The hard part of this site is that it is greasy and polar at once. One side is a helix with small and branched nonpolar side chains facing out, broken up by a glutamine. Next to it is a strand edge with a histidine, a tryptophan and a proline, and a lone arginine sits off to one side. A binder has to cover the nonpolar stripe snugly while still satisfying the polar groups around it.

The target is a 2'-5' RNA ligase family protein from Variovorax, and the binder is a 63-residue minibinder. Every structure here is a computed model, and every binding outcome is read from such models rather than from an experiment.

Target: MTSLFFALHPDAAAAAQAAELAQRLRAAHGLASLATDPRRLHVTLHHLGAWPELPAGIAIGALQAAASLQGAAFEIRFDGVASFRSRARKHPLVLLGRAPMPALQGFRRDLGAALRLQGLAAEAGEFTPHMTLLRDERLLPEQSVDPIAWMARKFVLLQSLVGERRYVALGHWPLQG

Starting binder: MKKVEEAAKKIIEENKEGYTLTIKKRPNHILLIFKGKKETKAFTLYLDEDGKLQIDKLKIPLN

Predicted complex (target, then binder):
Amino acid sequence: MTSLFFALHPDAAAAAQAAELAQRLRAAHGLASLATDPRRLHVTLHHLGAWPELPAGIAIGALQAAASLQGAAFEIRFDGVASFRSRARKHPLVLLGRAPMPALQGFRRDLGAALRLQGLAAEAGEFTPHMTLLRDERLLPEQSVDPIAWMARKFVLLQSLVGERRYVALGHWPLQG
Amino acid sequence: MKKVEEAAKKIIEENKEGYTLTIKKRPNHILLIFKGKKETKAFTLYLDEDGKLQIDKLKIPLN
């Protein structure tokens, strides 16, 4: 079983800050669940689906959609944490931005349009940028945190394989600036 | 991009036989797609933040 998604990675400093924050939240709130492996930290732009085997048409179409885009680098800035309610037993505890990020929203929209031109599924609805720190049965209310920010200078196509600890990067595309 | 273009030429020379080639060239990367009878290979070439050449490879067998 495998899935594909487009994502942004935090830079090394932001990843370290997110990992440290996750541990502080675990301690402060008595959360039993493990923090997300820092190597798996990401902001999802578009999830393309899941299949028993990677479909060639979808993989190549995704590469062509990504290659068709030109975009400037933009800031990602997260200054809040909150739990997202899930139907599952454990709820994602996420970093999110409390102010709008219009460059990220525009880029995500443009990538979605490029994906649709390739015949791929891409949601056009509301997009709430976030980065999952951990999943826990406890729900935490939204609270402010010291900002974690970085410049998104590339976007990536990631493959998730069931049972694998790390994602496989199938492609990287620089953002200008 | 001179490094990227030189690497792309080398990849094309090494892989051209038996494949149909598609090239997508942009200011900051090059995508090469080689479609063959048994597989499709794709290469994305770009410079990272340090100016070092990076090459992403994808190989998908055809059903």

In the starting model, binder strand 2 lies along the target helix: L31 rests against L63, Q64 and A67, and I33 against I60 and Q64. Binder L58 reaches L63 and L170, and binder I60 meets target A56. At the strand edge, binder Y46 covers H172 and P174, T44 sits against W173, and D56 hydrogen-bonds to H172, both side chain and backbone. Binder E49 faces target R153. Each trial below changes one binder residue in the best design so far, which I'll call the template.

## Trial 1: E49->K

For the E49->K variant, binding to the target probably deteriorates, and by a large margin. Binder residue 49 is in a loop, where the glutamate sits against target R153. With lysine there, the model no longer settles on a trustworthy placement of the binder, so there are no new contacts to read. The likely reason is charge: glutamate is negative and suits an arginine, while lysine puts a second positive charge beside it. The template keeps E49.

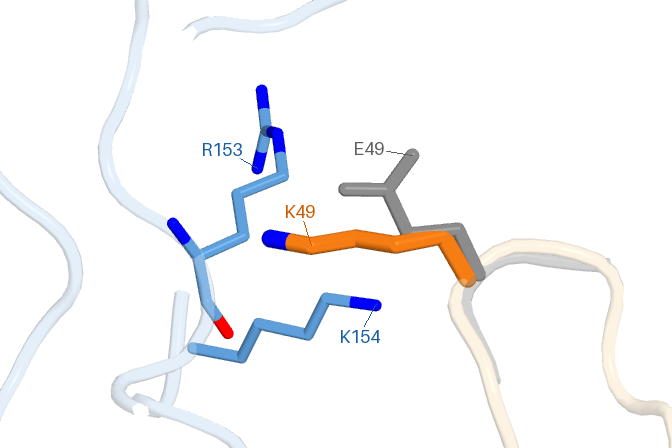
Close-up of E49->K, with the variant laid onto the earlier design's pose, the old side chain in gray, the new one in orange, and target residues R153 and K154 in blue. These views use one predicted model apiece and draw its polar contacts as dashes; the text goes by what most predictions agree on, which may be fewer bonds.

## Trial 2: T40->I

Per the model, T40->I probably leaves recognition of the target intact. T40 is on binder strand 3 and touches target I60. Isoleucine touches the same residue, and no other contact is recorded as changing. The swap trades a small, partly polar side chain for a larger nonpolar one. That should suit an isoleucine neighbor on paper, but any benefit seems too small to register. The template stays as it is, with T40.

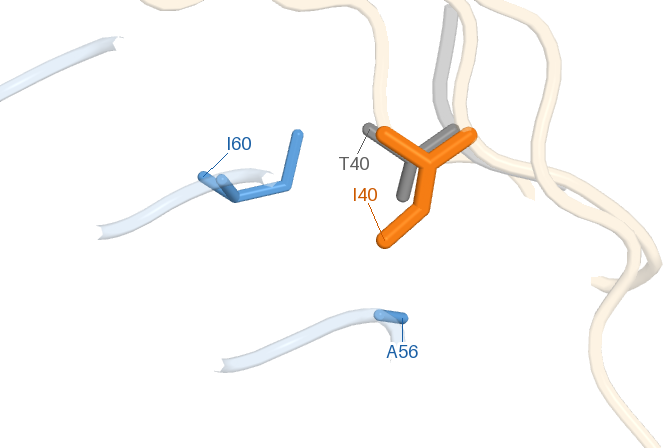
Close-up of T40->I, with target residues A56 and I60.

## Trial 3: H29->N

Applied to the template, H29->N favors binding, with a large predicted gain. Residue 29 is on binder strand 2, at the end of the helix contact. The histidine rests against target A67 and W173. The asparagine stays against A67 and adds a side-chain hydrogen bond to that residue's backbone, though its contact with W173 drops out. Nearby, binder R26 now leans on target S68. A plausible reading is that a small polar side chain fits here, gaining a hydrogen bond without needing much room. N29 goes into the template.

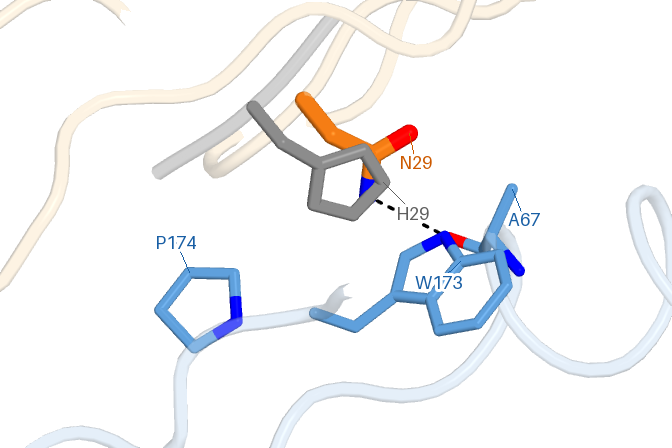
Close-up of H29->N, with target residues A67, W173 and P174.

## Trial 4: Y46->F

Y46->F on the target: probable impairment, of plain size. Y46 is on binder strand 3, over target H172 and P174. Phenylalanine keeps both of those contacts, so the aromatic ring is still doing its job. The only chemical difference is the lost hydroxyl, and the model shows no hydrogen bond from it to the target. What does change is the surroundings: binder P27 lets go of Q70, N28 of P174 and L31 of A67, while R26 picks up A67. Those losses may account for the weaker prediction, but why they follow from this mutation isn't clear. The template keeps Y46.

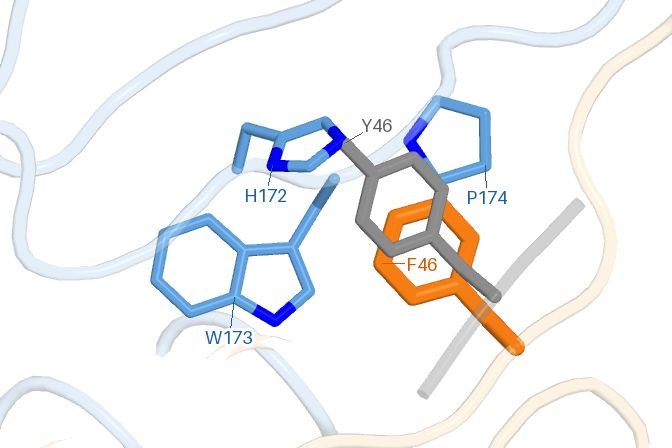
Close-up of Y46->F, with target residues H172, W173 and P174.

## Trial 5: R26->V

The R26->V variant's grip on the target is predicted to be no tighter or looser than before. R26 is on binder strand 1. In the starting design it hydrogen-bonds to the backbone of A67, but in the current template it only rests against S68. Valine swaps that for glancing contact with A67 and Q70, and binder N28 loses its contact with P174. Giving up a long, charged side chain costs little in the prediction, perhaps because the arginine isn't making a strong polar contact in this template. A tie doesn't replace the template, so R26 stays.

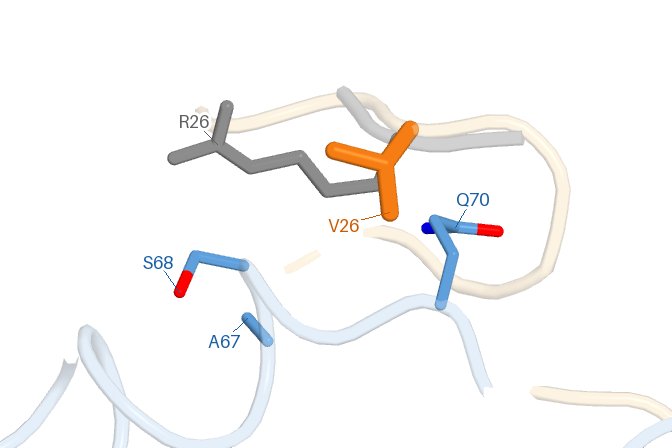
Close-up of R26->V, with target residues A67, S68 and Q70.

## Trial 6: T44->D

For the T44->D variant, binding to the target probably deteriorates, and the predicted loss is large. T44 is on binder strand 3, against target W173. With aspartate, the model can't place the binder reliably, so the old contact has no dependable replacement. Aspartate is close to threonine in size, which points to charge as the likely problem: a full negative charge is a poor companion for tryptophan's large, mostly nonpolar ring. T44 stays in the template.

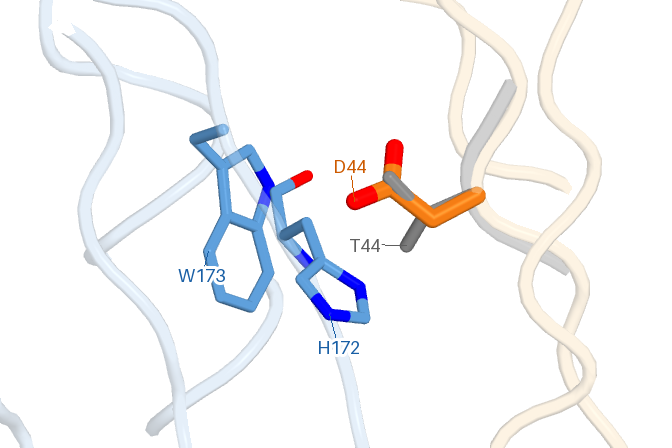
Close-up of T44->D, with the variant laid onto the earlier design's pose and target residues H172 and W173.

## Trial 7: K35->Y

Per the model, K35->Y probably enhances recognition of the target, by a plain but not dramatic step. K35 is at the far end of binder strand 2 and makes no lasting contact with the target. Tyrosine reaches over to I60 and Q64, though only lightly. An aromatic ring offers nonpolar surface to the isoleucine, which lysine's charged end does not, so this may be a modest gain at the rim of the interface. The contacts are thin, so I'd hold that explanation loosely. Y35 joins N29 in the template.

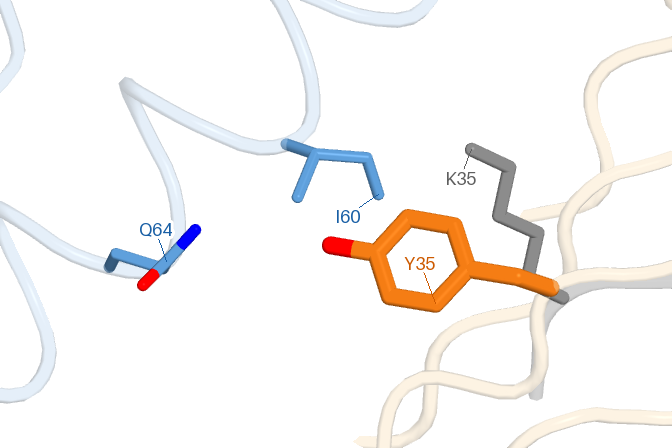
Close-up of K35->Y, with target residues I60 and Q64.

## Trial 8: K24->I

Applied to the template, K24->I disfavors binding, by a plain predicted margin. K24 is on binder strand 1 and has only a faint contact with target Q64. Isoleucine sits more firmly against that same glutamine, so the contact list alone would suggest the opposite result. One possible reason is polarity: a greasy side chain gives the polar end of a glutamine nothing to interact with, whereas lysine can at least stay polar and mobile. The contacts don't settle it. K24 remains in the template.

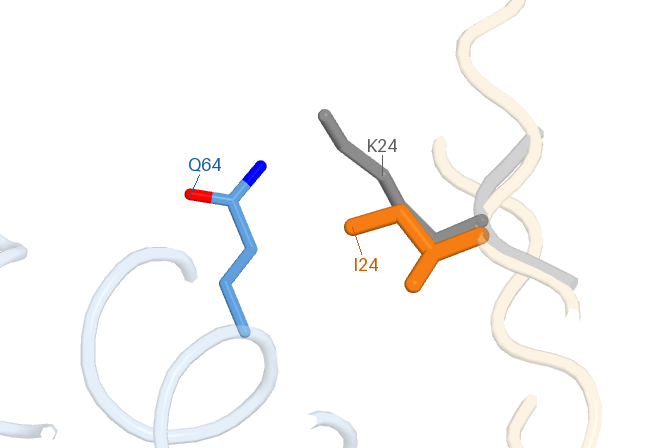
Close-up of K24->I, with target residue Q64.

## Trial 9: T44->H

T44->H on the target: probable wash. This is the strand 3 position beside W173 again. Histidine keeps the W173 contact and adds hydrogen bonds to W173 and to the backbone of H172, which looks like a clear gain in isolation. Elsewhere, though, binder P27 loses Q70, and both N29 and L31 lose their contact with A67. The likeliest reading is a trade, with new polar contacts at the strand edge paid for by a looser fit along the helix. The template keeps T44.

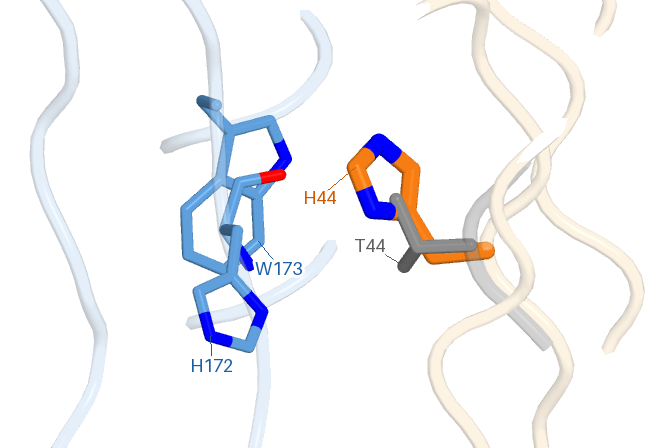
Close-up of T44->H, with target residues H172 and W173.

## Trial 10: L31->R

The L31->R variant's grip on the target is predicted to be much looser than before. L31 is in the middle of binder strand 2, against target L63, Q64 and A67. With arginine in its place, the model loses any dependable binding arrangement. Arginine is long and positively charged, and the leucine it replaces is in largely nonpolar company, so burying that charge is probably costly. L31 stays.

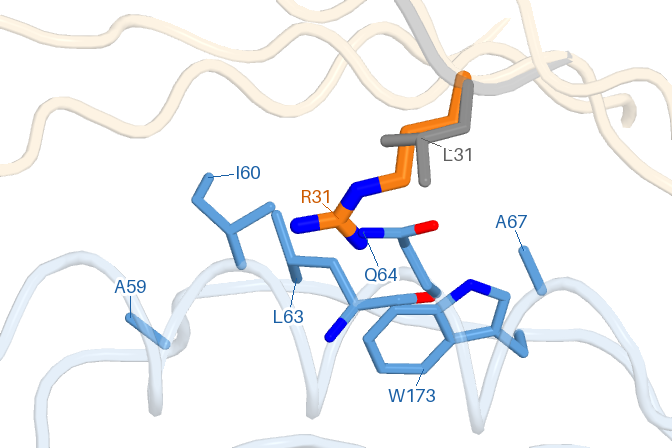
Close-up of L31->R, with the variant laid onto the earlier design's pose and target residues A59, I60, L63, Q64, A67 and W173.

## Trial 11: N29->Y

For the N29->Y variant, binding to the target probably deteriorates, again by a large margin. In the template, N29 hydrogen-bonds to the backbone of A67 and rests against that residue. With tyrosine, the predicted complex is too uncertain to give usable contacts. Tyrosine has a polar hydroxyl, so polarity alone doesn't rescue the position. Its much larger ring is the more likely trouble next to a small alanine. The template holds on to N29.

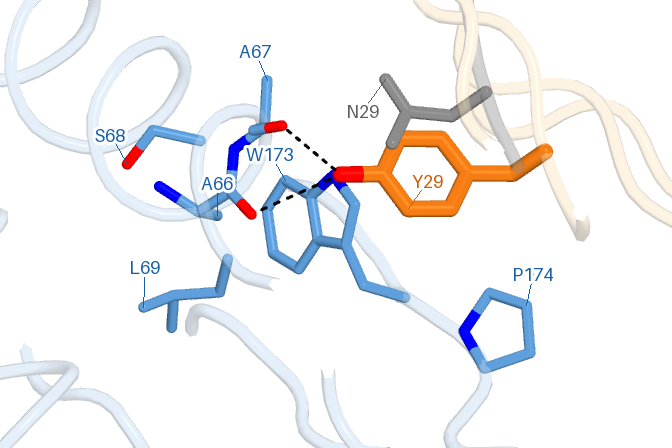
Close-up of N29->Y, with target residues A66, A67, S68, L69, W173 and P174.

## Trial 12: L31->F

Per the model, L31->F probably impairs recognition of the target, and severely. This mutation keeps residue 31 nonpolar, so charge isn't the issue. Even so, the leucine's contacts with L63, Q64 and A67 give way to a model with no reliable binding mode. Phenylalanine is bigger, flat and rigid, and the likely inference is that the space against the helix is shaped for something more compact. L31 is retained.

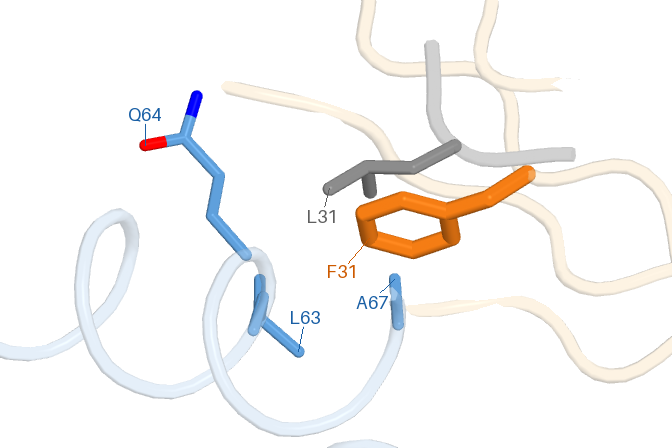
Close-up of L31->F, with target residues L63, Q64 and A67.

## Trial 13: T40->I

Applied to the template, T40->I disfavors binding, with a large predicted loss. This is the same mutation as in trial 2, but the template now carries N29 and Y35. The direct contact is again unchanged, with both threonine and isoleucine touching target I60, so the contacts don't explain the drop. The difference between the two results must lie in the background or in the noise of the prediction, and nothing here separates the effect of N29 from that of Y35. T40 stays.

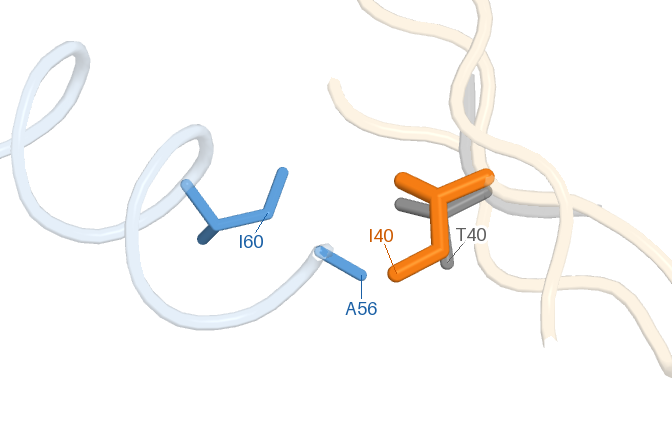
Close-up of T40->I in the later template, with target residues A56 and I60.

## Trial 14: N29->M

N29->M on the target: probable impairment, and a large one. Methionine still rests against A67, and binder R26 gains a contact with Q70. What disappears is the asparagine's hydrogen bond to the A67 backbone, which methionine's nonpolar side chain is poorly equipped to replace. That loss is the likely reason, since the plain contact with A67 survives. N29 remains in the template.

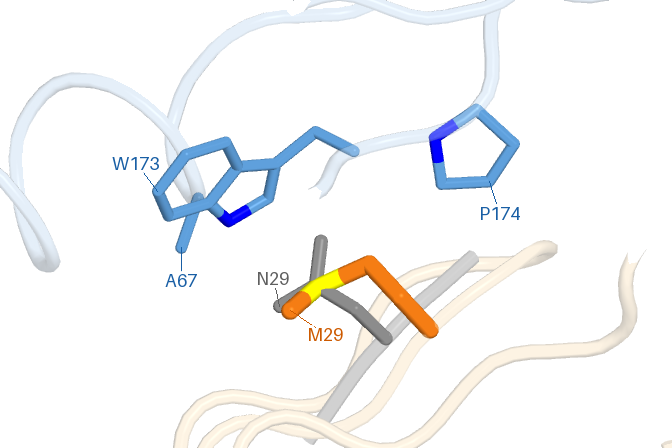
Close-up of N29->M, with target residues A67, W173 and P174.

## Trial 15: L31->M

The L31->M variant's grip on the target is predicted to be far looser than before. Methionine is the gentlest swap tried at this position, being nonpolar and similar in size to leucine. The model still fails to find a convincing pose. Methionine is unbranched and more flexible, so the leucine's compact, branched shape may matter as much as its greasiness. L31 stays put.

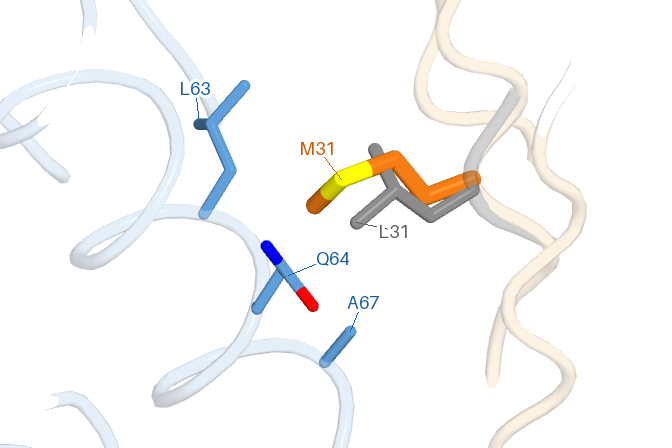
Close-up of L31->M, with the variant laid onto the earlier design's pose and target residues L63, Q64 and A67.

## Trial 16: K24->A

For the K24->A variant, binding to the target probably deteriorates, by a plain margin. Alanine is too short to keep even the lysine's faint contact with target Q64, and nothing replaces it. Isoleucine gained contact at this position and alanine loses it, yet both are predicted to be worse. What the two share is the loss of lysine's charged, polar end, so that may be what counts. The template keeps K24.

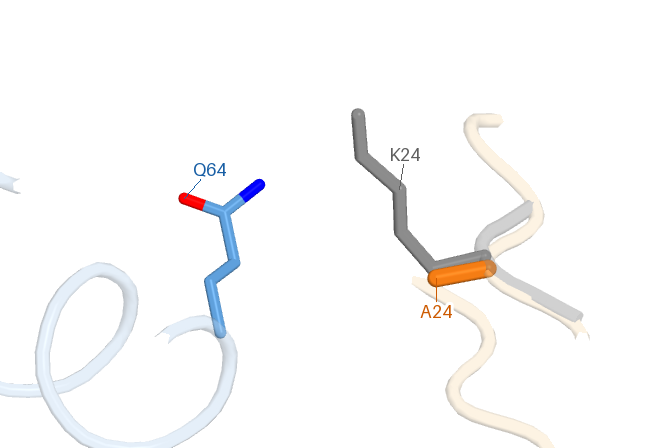
Close-up of K24->A, with target residue Q64.

## Trial 17: L31->Y

Per the model, L31->Y probably impairs recognition of the target, by a large margin. Tyrosine brings a bulky ring plus a hydroxyl to the spot where leucine meets L63, Q64 and A67, and the predicted binding arrangement falls apart. Size is the likely culprit, as with phenylalanine, and the polar group doesn't make up for it. L31 is kept.

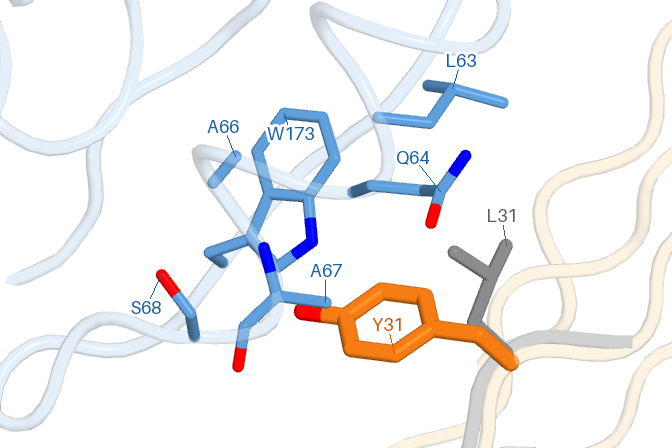
Close-up of L31->Y, with the variant laid onto the earlier design's pose and target residues L63, Q64, A66, A67, S68 and W173.

## Trial 18: V4->A

Applied to the template, V4->A favors binding, by a plain predicted margin. V4 is on binder helix 1 and has no lasting contact with the target, and neither does the alanine. The one recorded gain is at the other end of the chain, where binder N63 now hydrogen-bonds to target E53. That could contribute, but the contacts don't show how a smaller side chain at position 4 would bring it about. A4 enters the template.

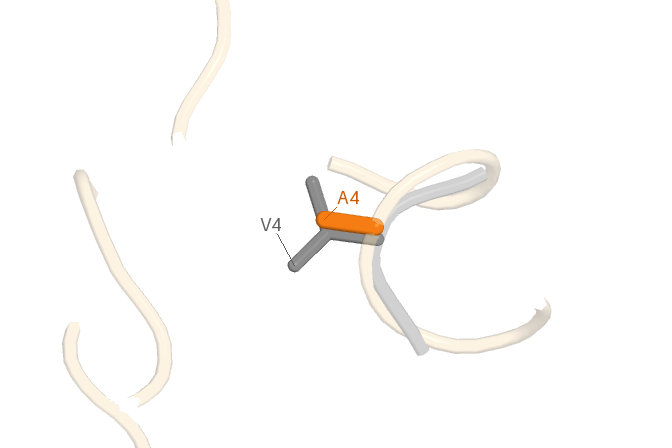
Close-up of V4->A, where no target residue is close enough to be drawn.

## The best design and what the site wants

The best design overall is the template after trial 18, carrying H29->N, K35->Y and V4->A. It is predicted to bind far better than the starting design, with a confidently modelled interface.

Final binder: MKKAEEAAKKIIEENKEGYTLTIKKRPNNILLIFYGKKETKAFTLYLDEDGKLQIDKLKIPLN

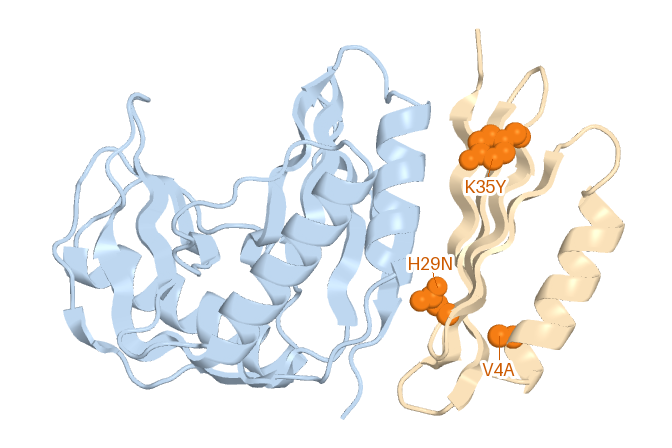
The whole final complex, with the target in pale blue, the binder in pale orange, and the side chains that differ from the start shown as orange spheres.

The predictions favor treating binder position 31 as the anchor. It wants leucine against L63, Q64 and A67; arginine, phenylalanine, methionine and tyrosine all come out far worse, so being nonpolar isn't enough. Position 29 favors a small polar side chain that can hydrogen-bond to the A67 backbone. Asparagine beats histidine there, while tyrosine and methionine both lose heavily.

Near W173, position 44 tolerates threonine or histidine but not a negative charge. Position 46 favors tyrosine over phenylalanine, even though both cover H172 and P174. Position 49 wants a negative charge facing R153, and a positive one should be avoided.

At the rim, position 24 favors lysine over isoleucine or alanine, and position 35 prefers tyrosine to lysine. Position 26 can apparently be arginine or valine. Position 40 is safest as threonine, because isoleucine is neutral in one background and harmful in another. Alanine at position 4 helps for reasons the interface doesn't reveal.

I33, D56, L58 and I60 of the binder hold their contacts from start to finish, but they were never varied, so their importance is inferred from the model alone. The general lesson is that added contact isn't the same as better predicted binding: K24->I and T44->H both gain contacts without gaining ground. On this target, the predictions reward a compact nonpolar core, well-matched polar groups around it, and charges placed only where the target can answer them.